Target, an ArsR/SmtB family transcription factor from Microbacteriaceae: MERSILVDSTATPAITPEDADVARAVRVLALLAEPTRFRIILATQYGPMSVNHLADIVERSPAAVSQHLAKLRAAGLVRRESHGNQAFYSAVDEHAIAIAHAVAMQAEHHADGTSSQHHAGENPT

Starting minibinder: MSREERKRLLIRIMEVLVRAIIKAARRVMEGGGSEEAVRILKIDARNLPNVARYTIRELEKLEQ

This is the structural model for those sequences.
Amino acid sequence: MERSILVDSTATPAITPEDADVARAVRVLALLAEPTRFRIILATQYGPMSVNHLADIVERSPAAVSQHLAKLRAAGLVRRESHGNQAFYSAVDEHAIAIAHAVAMQAEHHADGTSSQHHAGENPT
Amino acid sequence: MSREERKRLLIRIMEVLVRAIIKAARRVMEGGGSEEAVRILKIDARNLPNVARYTIRELEKLEQ
Repeated sequence: MERSILVDSTATPAITPEDADVARAVRVLALLAEPTRFRIILATQYGPMSVNHLADIVERSPAAVSQHLAKLRAAGLVRRESHGNQAFYSAVDEHAIAIAHAVAMQAEHHADGTSSQHHAGENPT
Repeated sequence: MSREERKRLLIRIMEVLVRAIIKAARRVMEGGGSEEAVRILKIDARNLPNVARYTIRELEKLEQ
């Protein structure tokens, strides 16, 4: 993918992403920064999920979930499939999924780490 | 998201899928087994092993 110009560490000048590429990256991060959409991405990575299933999982109304899914779909992060009269959504980008996982792991680490003086001493540093 | 919150999310996903599978299976058994109902059952039934596999992997990380 030649247009993915996040260069290797040997290039100088190193990184010159196009304005459209930067804007897209920022939009993905902004979408993932919302807790409900974040949980939707995590819930849809394992396979297709209906709106009602997602609503139960993230504990929001189906209408609210549909609005989040519309934003995620517009950004290309989920795809929609119809099965009968139900819509199912899947996370579609392995890299967007990996970003969601990395952010989840960082948040877990940060929440635990900020109270590090309360560790029992079993934490391998 | 805390490690515990992520585990709760995975368990919640499995809970919702299991309920959906049971509901779809009952619909099929009661003679309402439309092609759609069977297709939905298959979708949910395929998801559950994936979620379970990832849940096991997450639990194993905590034990390492």

All structures and outcomes here come from computational predictions of the binding interface, not from measurements.

## Round 1: I13V

Problem: The starting binder has no reliable placement on the target, so its contacts are unknown. What does I13V, in its first helix, do?

Solution: Predicted binding is essentially unchanged. Removing one methyl group leaves the placement uncertain, and the start remains the running best.

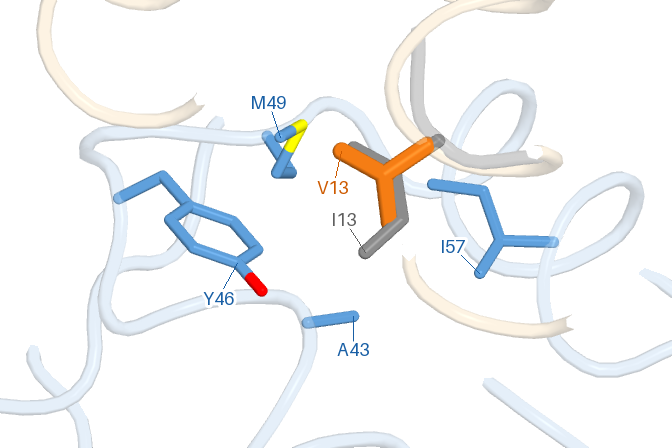
I13V near target A43, Y46, M49 and I57, with the old side chain gray, the new one orange and target residues blue. These views use one predicted model apiece and draw its polar contacts as dashes; the text follows the consensus of the predictions, so the two can differ.

## Round 2: R6K

Problem: Binder R6, in helix 1, has no known partner. Does R6K make a difference?

Solution: It leaves predicted binding about the same and is not kept. K6 preserves the positive charge and makes no consistent target contact.

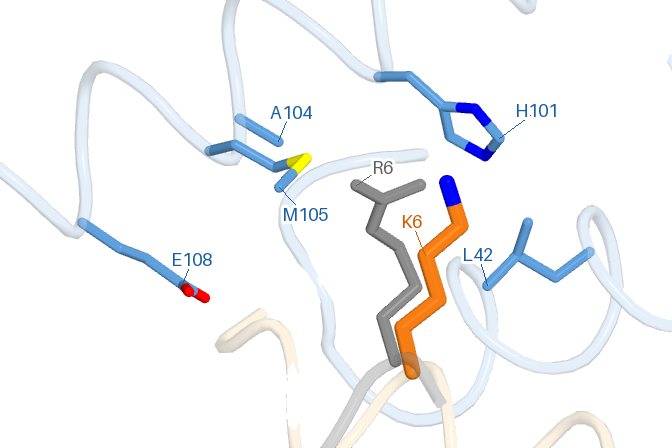
R6K with target L42, H101, A104 and M105.

## Round 3: M1N+N47W

Problem: Neither M1, in the binder's opening loop, nor N47, in helix 2, has assignable contacts. How does M1N+N47W fare?

Solution: Predicted binding is reduced, and the pair is dropped. The model is too uncertain to show why.

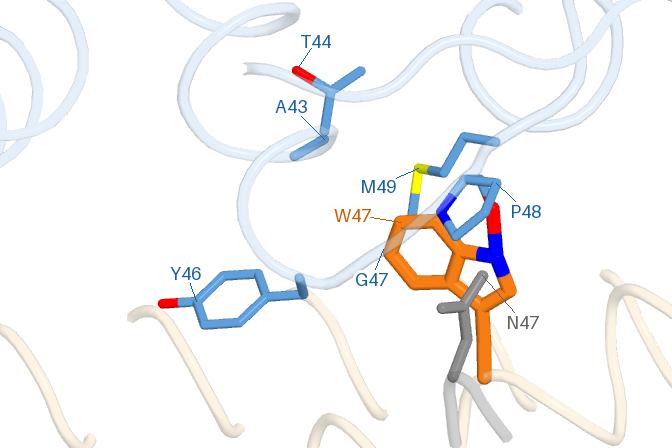
N47W with target Y46, G47, P48 and M49.

## Round 4: R12K+A45K

Problem: What happens when R12K+A45K puts a lysine in each binder helix, at positions with unknown partners?

Solution: The pair reduces predicted binding, so the start stays. Neither lysine can be reliably placed, leaving the loss unexplained.

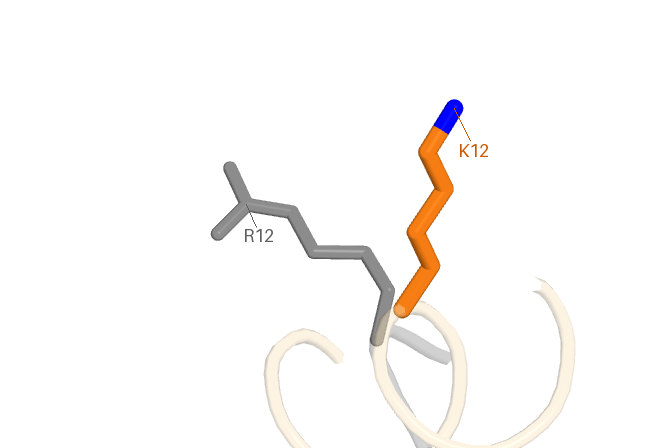
R12K, with the old binder laid onto the new pose and no target residue near enough to draw.

## Round 5: L10E+N50M

Problem: Binder L10 (helix 1) and N50 (helix 2) lack defined contacts. What comes of L10E+N50M?

Solution: Predicted binding hardly moves, and neither mutation is kept. E10 grazes target Y46 and M50 rests against it, with no net benefit.

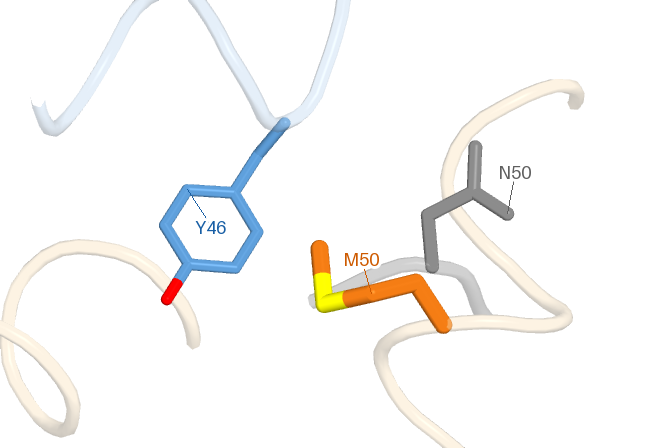
N50M with target Y46.

## Round 6: R3K+R6K

Problem: R3K+R6K replaces two arginines in binder helix 1, both without known partners. Does this matter?

Solution: There is no real change in predicted binding. Charge is conserved, the placement is still unresolved, and the start is retained.

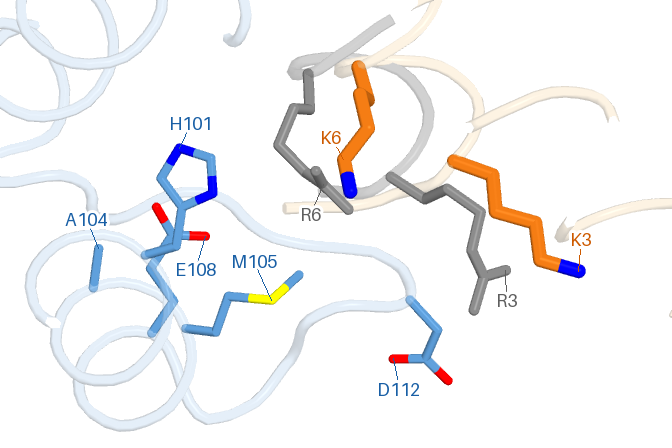
R3K+R6K with target H101, M105, E108 and D112.

## Round 7: I40Q

Problem: The contacts of binder I40, in helix 2, are undetermined. What does the polar swap I40Q do?

Solution: Predicted binding stays level. Q40 hydrogen-bonds to target H53, apparently to little effect, and is not carried forward.

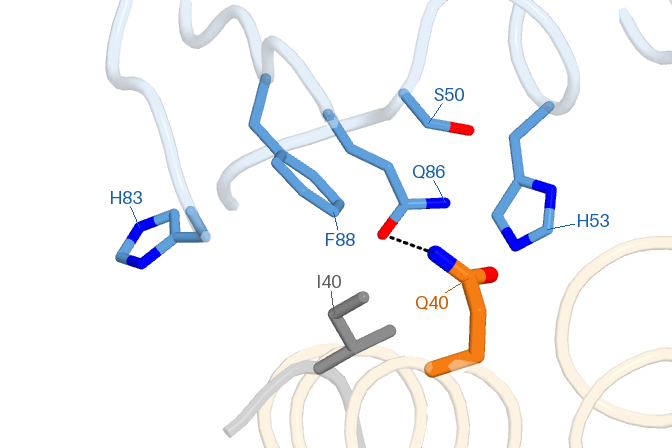
I40Q with target H53, H83, Q86 and F88.

## Round 8: I43E

Problem: Binder I43, also in helix 2, has no established partner. How does I43E compare?

Solution: Reduced predicted binding leaves the start as the running best. Trading a hydrophobic side chain for a charge may be costly, but no dependable contacts confirm this.

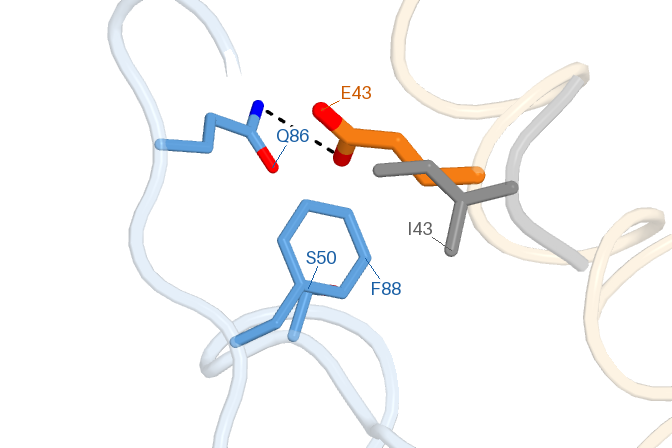
I43E with target S50, Q86 and F88, the old binder laid onto the new pose.

## Round 9: R6Y+E63A

Problem: R6Y+E63A removes a charge from each binder helix, at positions with unknown contacts. What follows?

Solution: Predicted binding is greatly improved, making this the running best. Y6 nestles against target L42, A104 and M105 and hydrogen-bonds to H101, while A63 has no lasting contact. An aromatic ring probably suits this hydrophobic patch better than arginine or lysine, although neither mutation is tested alone.

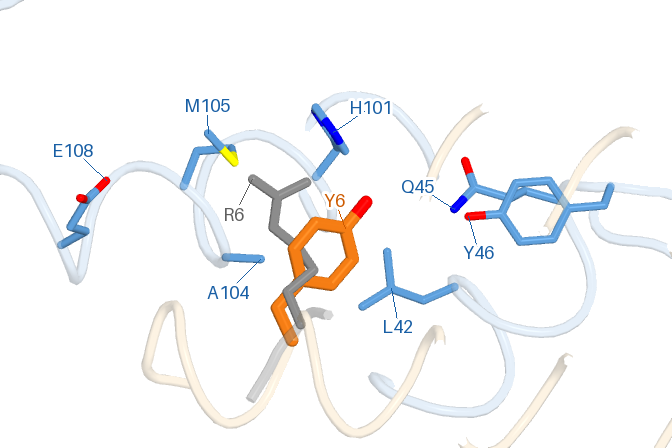
R6Y with target L42, H101, A104 and M105.

## Round 10: I40G

Problem: In helix 2, binder I40 now lies against target strand residues Q86 and F88. What does I40G do?

Solution: Predicted binding is about the same, and I40 stays. Glycine makes no regular contact, suggesting that this packing contributes little.

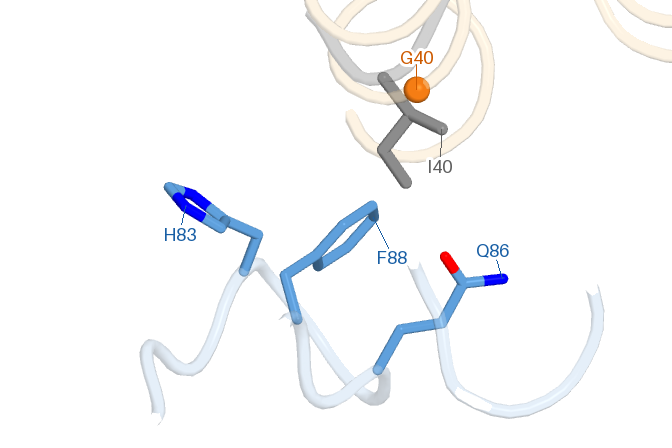
I40G with target H83, Q86 and F88.

## Round 11: L17Y+E36D

Problem: Binder L17 (helix 1) touches target M49, while binder E36 (helix 2) meets target G84 and hydrogen-bonds to the N85 backbone. How does L17Y+E36D fare?

Solution: Predicted binding is sharply reduced, and both are discarded. Y17 still meets M49, but the shorter D36 only brushes G84 and N85. Binder Y6 loses its contact with target L42 and its bond to H101, and binder L10 leaves target Y46. Extra bulk, shorter reach or both may shift the whole binder.

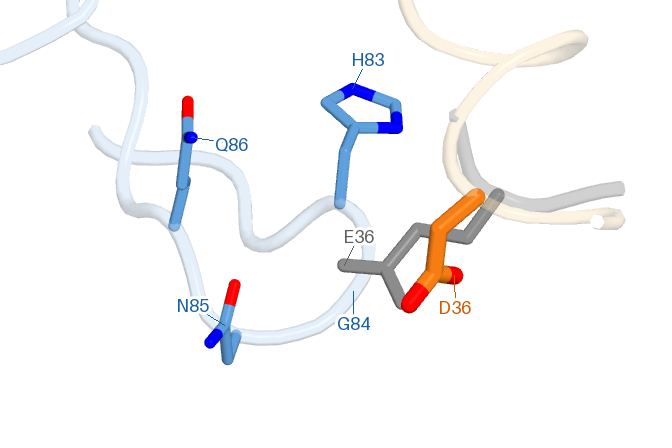
E36D with target H83, G84, N85 and Q86.

## Round 12: Y6K+I13F

Problem: In binder helix 1, Y6 engages target L42, H101, A104 and M105, and I13 sits against target A43 and I57. What results from Y6K+I13F?

Solution: A large reduction in predicted binding rules out the pair. The binder no longer has a reliable placement. Losing the tyrosine ring may be responsible, but so may crowding by phenylalanine.

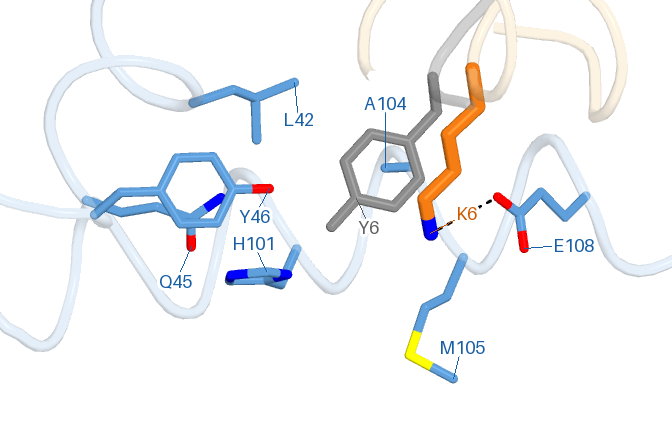
Y6K with target L42, H101, A104 and M105.

## Round 13: R3H+L9I

Problem: In helix 1, binder R3 touches target E108, and binder L9 leans on target R39 and L42. What about R3H+L9I?

Solution: Predicted binding is reduced, so the running best holds. H3 skims target A104, and I9 keeps R39 but loses L42. Either lost contact could outweigh a new salt bridge from binder E5 to target R39.

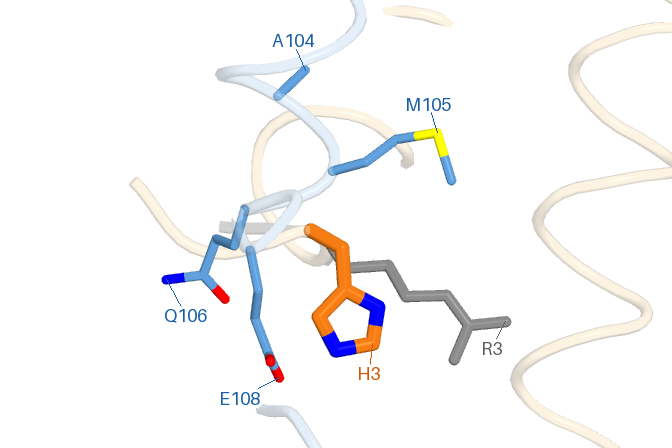
R3H with target A104, M105 and E108.

## Round 14: Y54D

Problem: Binder Y54, in helix 2, rests against target Y46. What is the effect of Y54D?

Solution: This mutation greatly improves predicted binding and joins the running best. D54 keeps the contact with Y46 and adds a hydrogen bond to it. A short acceptor probably fits beside the target's tyrosine better than a second bulky ring.

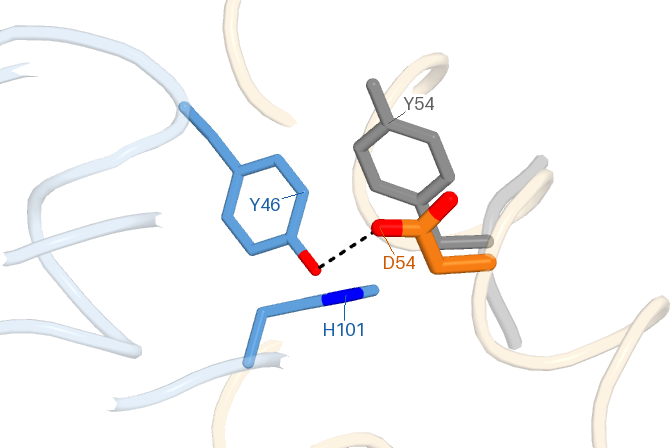
Y54D with target Y46 and H101.

## Round 15: R39K+N47A

Problem: In helix 2, binder R39 touches target H83, while binder N47 meets target Y46 and G47 and hydrogen-bonds to the P48 backbone. How does R39K+N47A compare?

Solution: Predicted binding is improved, and both are carried forward. K39 stays on H83, and A47 retains only Y46. Binder E36 gains contact with H83 and a hydrogen bond to the target's G84 backbone. Smaller side chains may let the helix settle better, though their effects cannot be separated.

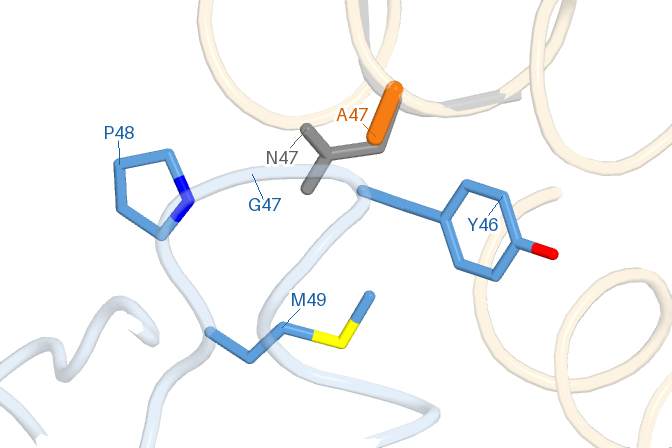
N47A with target Y46, G47 and P48.

## Round 16: L10A+R12K

Problem: In helix 1, binder L10 contacts target Y46, while binder R12 touches target I57 and hydrogen-bonds to the D56 backbone. What does L10A+R12K do?

Solution: The pair reduces predicted binding and is set aside. A10 no longer reaches Y46, whereas K12 keeps I57 and forms a salt bridge with D56, and binder R3 picks up target M105. Lost leucine packing is a plausible cause.

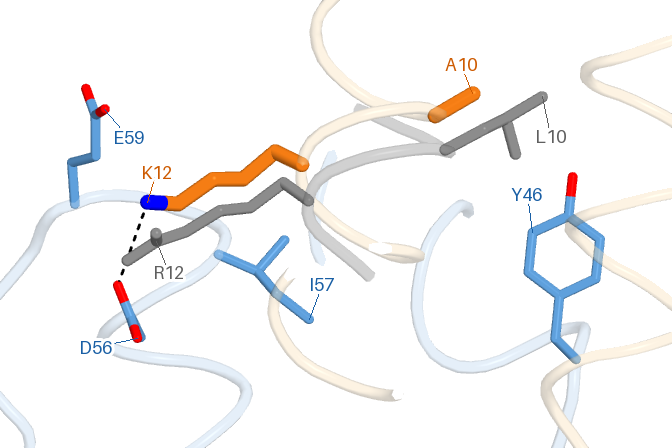
L10A+R12K with target Y46, D56 and I57.

## Round 17: K7H+R8E

Problem: Binder K7 and R8, in helix 1, have no persistent target contacts. Does K7H+R8E matter?

Solution: Predicted binding is effectively unchanged, and neither is kept. H7 grazes target E108 and E8 finds no partner, as expected of peripheral positions. A new salt bridge from binder R3 to target D112 brings no net gain.

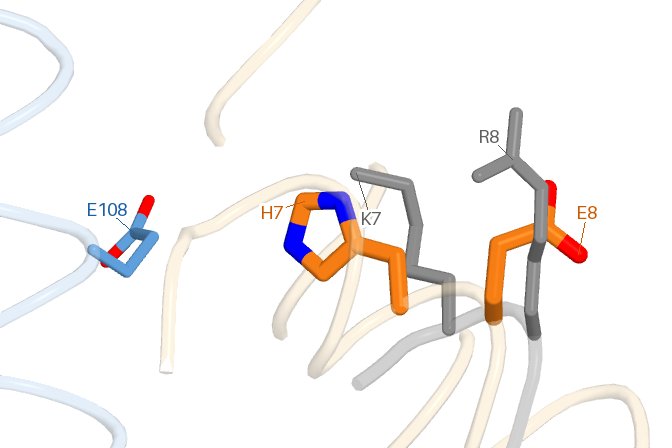
K7H+R8E with target E108.

## Round 18: R12K

Problem: Binder R12, in helix 1, contacts target I57 and the D56 backbone. What does R12K do alone?

Solution: Predicted binding holds steady, and R12 stays. K12 keeps I57 without the backbone hydrogen bond, so that bond seems dispensable. This points to L10A as the likely cause of the loss in round 16.

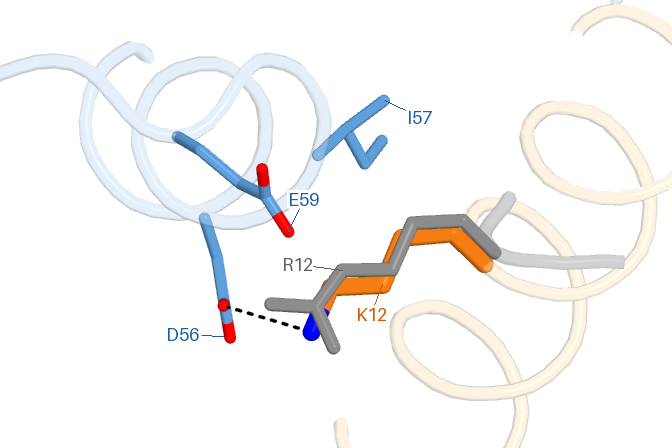
R12K with target D56, I57 and E59.

## The overall best

The best design comes from round 15 and carries R6Y+R39K+N47A+Y54D+E63A. Its interface is confidently modelled, and predicted binding is greatly improved over the start.

Final sequence: MSREEYKRLLIRIMEVLVRAIIKAARRVMEGGGSEEAVKILKIDARALPNVARDTIRELEKLAQ

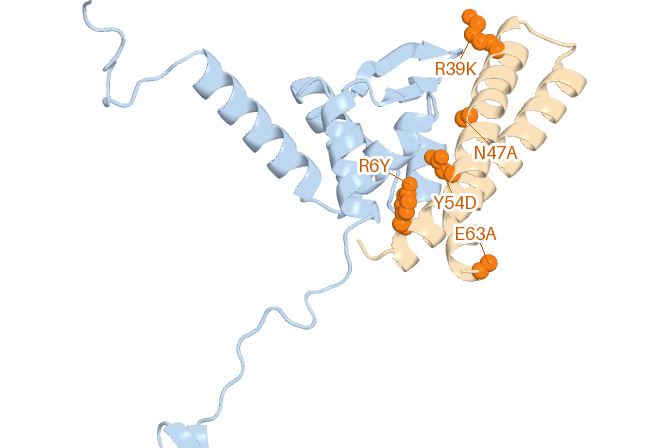
The final complex, with the target pale blue, the binder pale orange and side chains that differ from the start as orange spheres.

## What this target wants

The predictions favor a hydrophobic face on binder helix 1: tyrosine at 6 against target L42 and A104, with aliphatic side chains at 9, 10, 13 and 17 meeting target L42, Y46, I57 and M49, respectively. Most of this evidence comes from paired mutations.

Target Y46 is a hub, surrounded by binder L10, A47, N50, V51 and D54. The clearest single preference is for aspartate, a short hydrogen-bond acceptor, over tyrosine at 54. At the other end of helix 2, binder E36, K39, I40 and I43 cover the target region around H83, where glutamate appears to have the reach to bond to the backbone.

The predictions argue against shrinking binder L10 or placing glutamate at 43, and most strongly against the pairs that enlarge 13 or 17 while removing Y6 or shortening E36. They tolerate the changes tried at 7, 8 and 40, and lysine alone at 12. New salt bridges at the edges appear to be no substitute for close packing.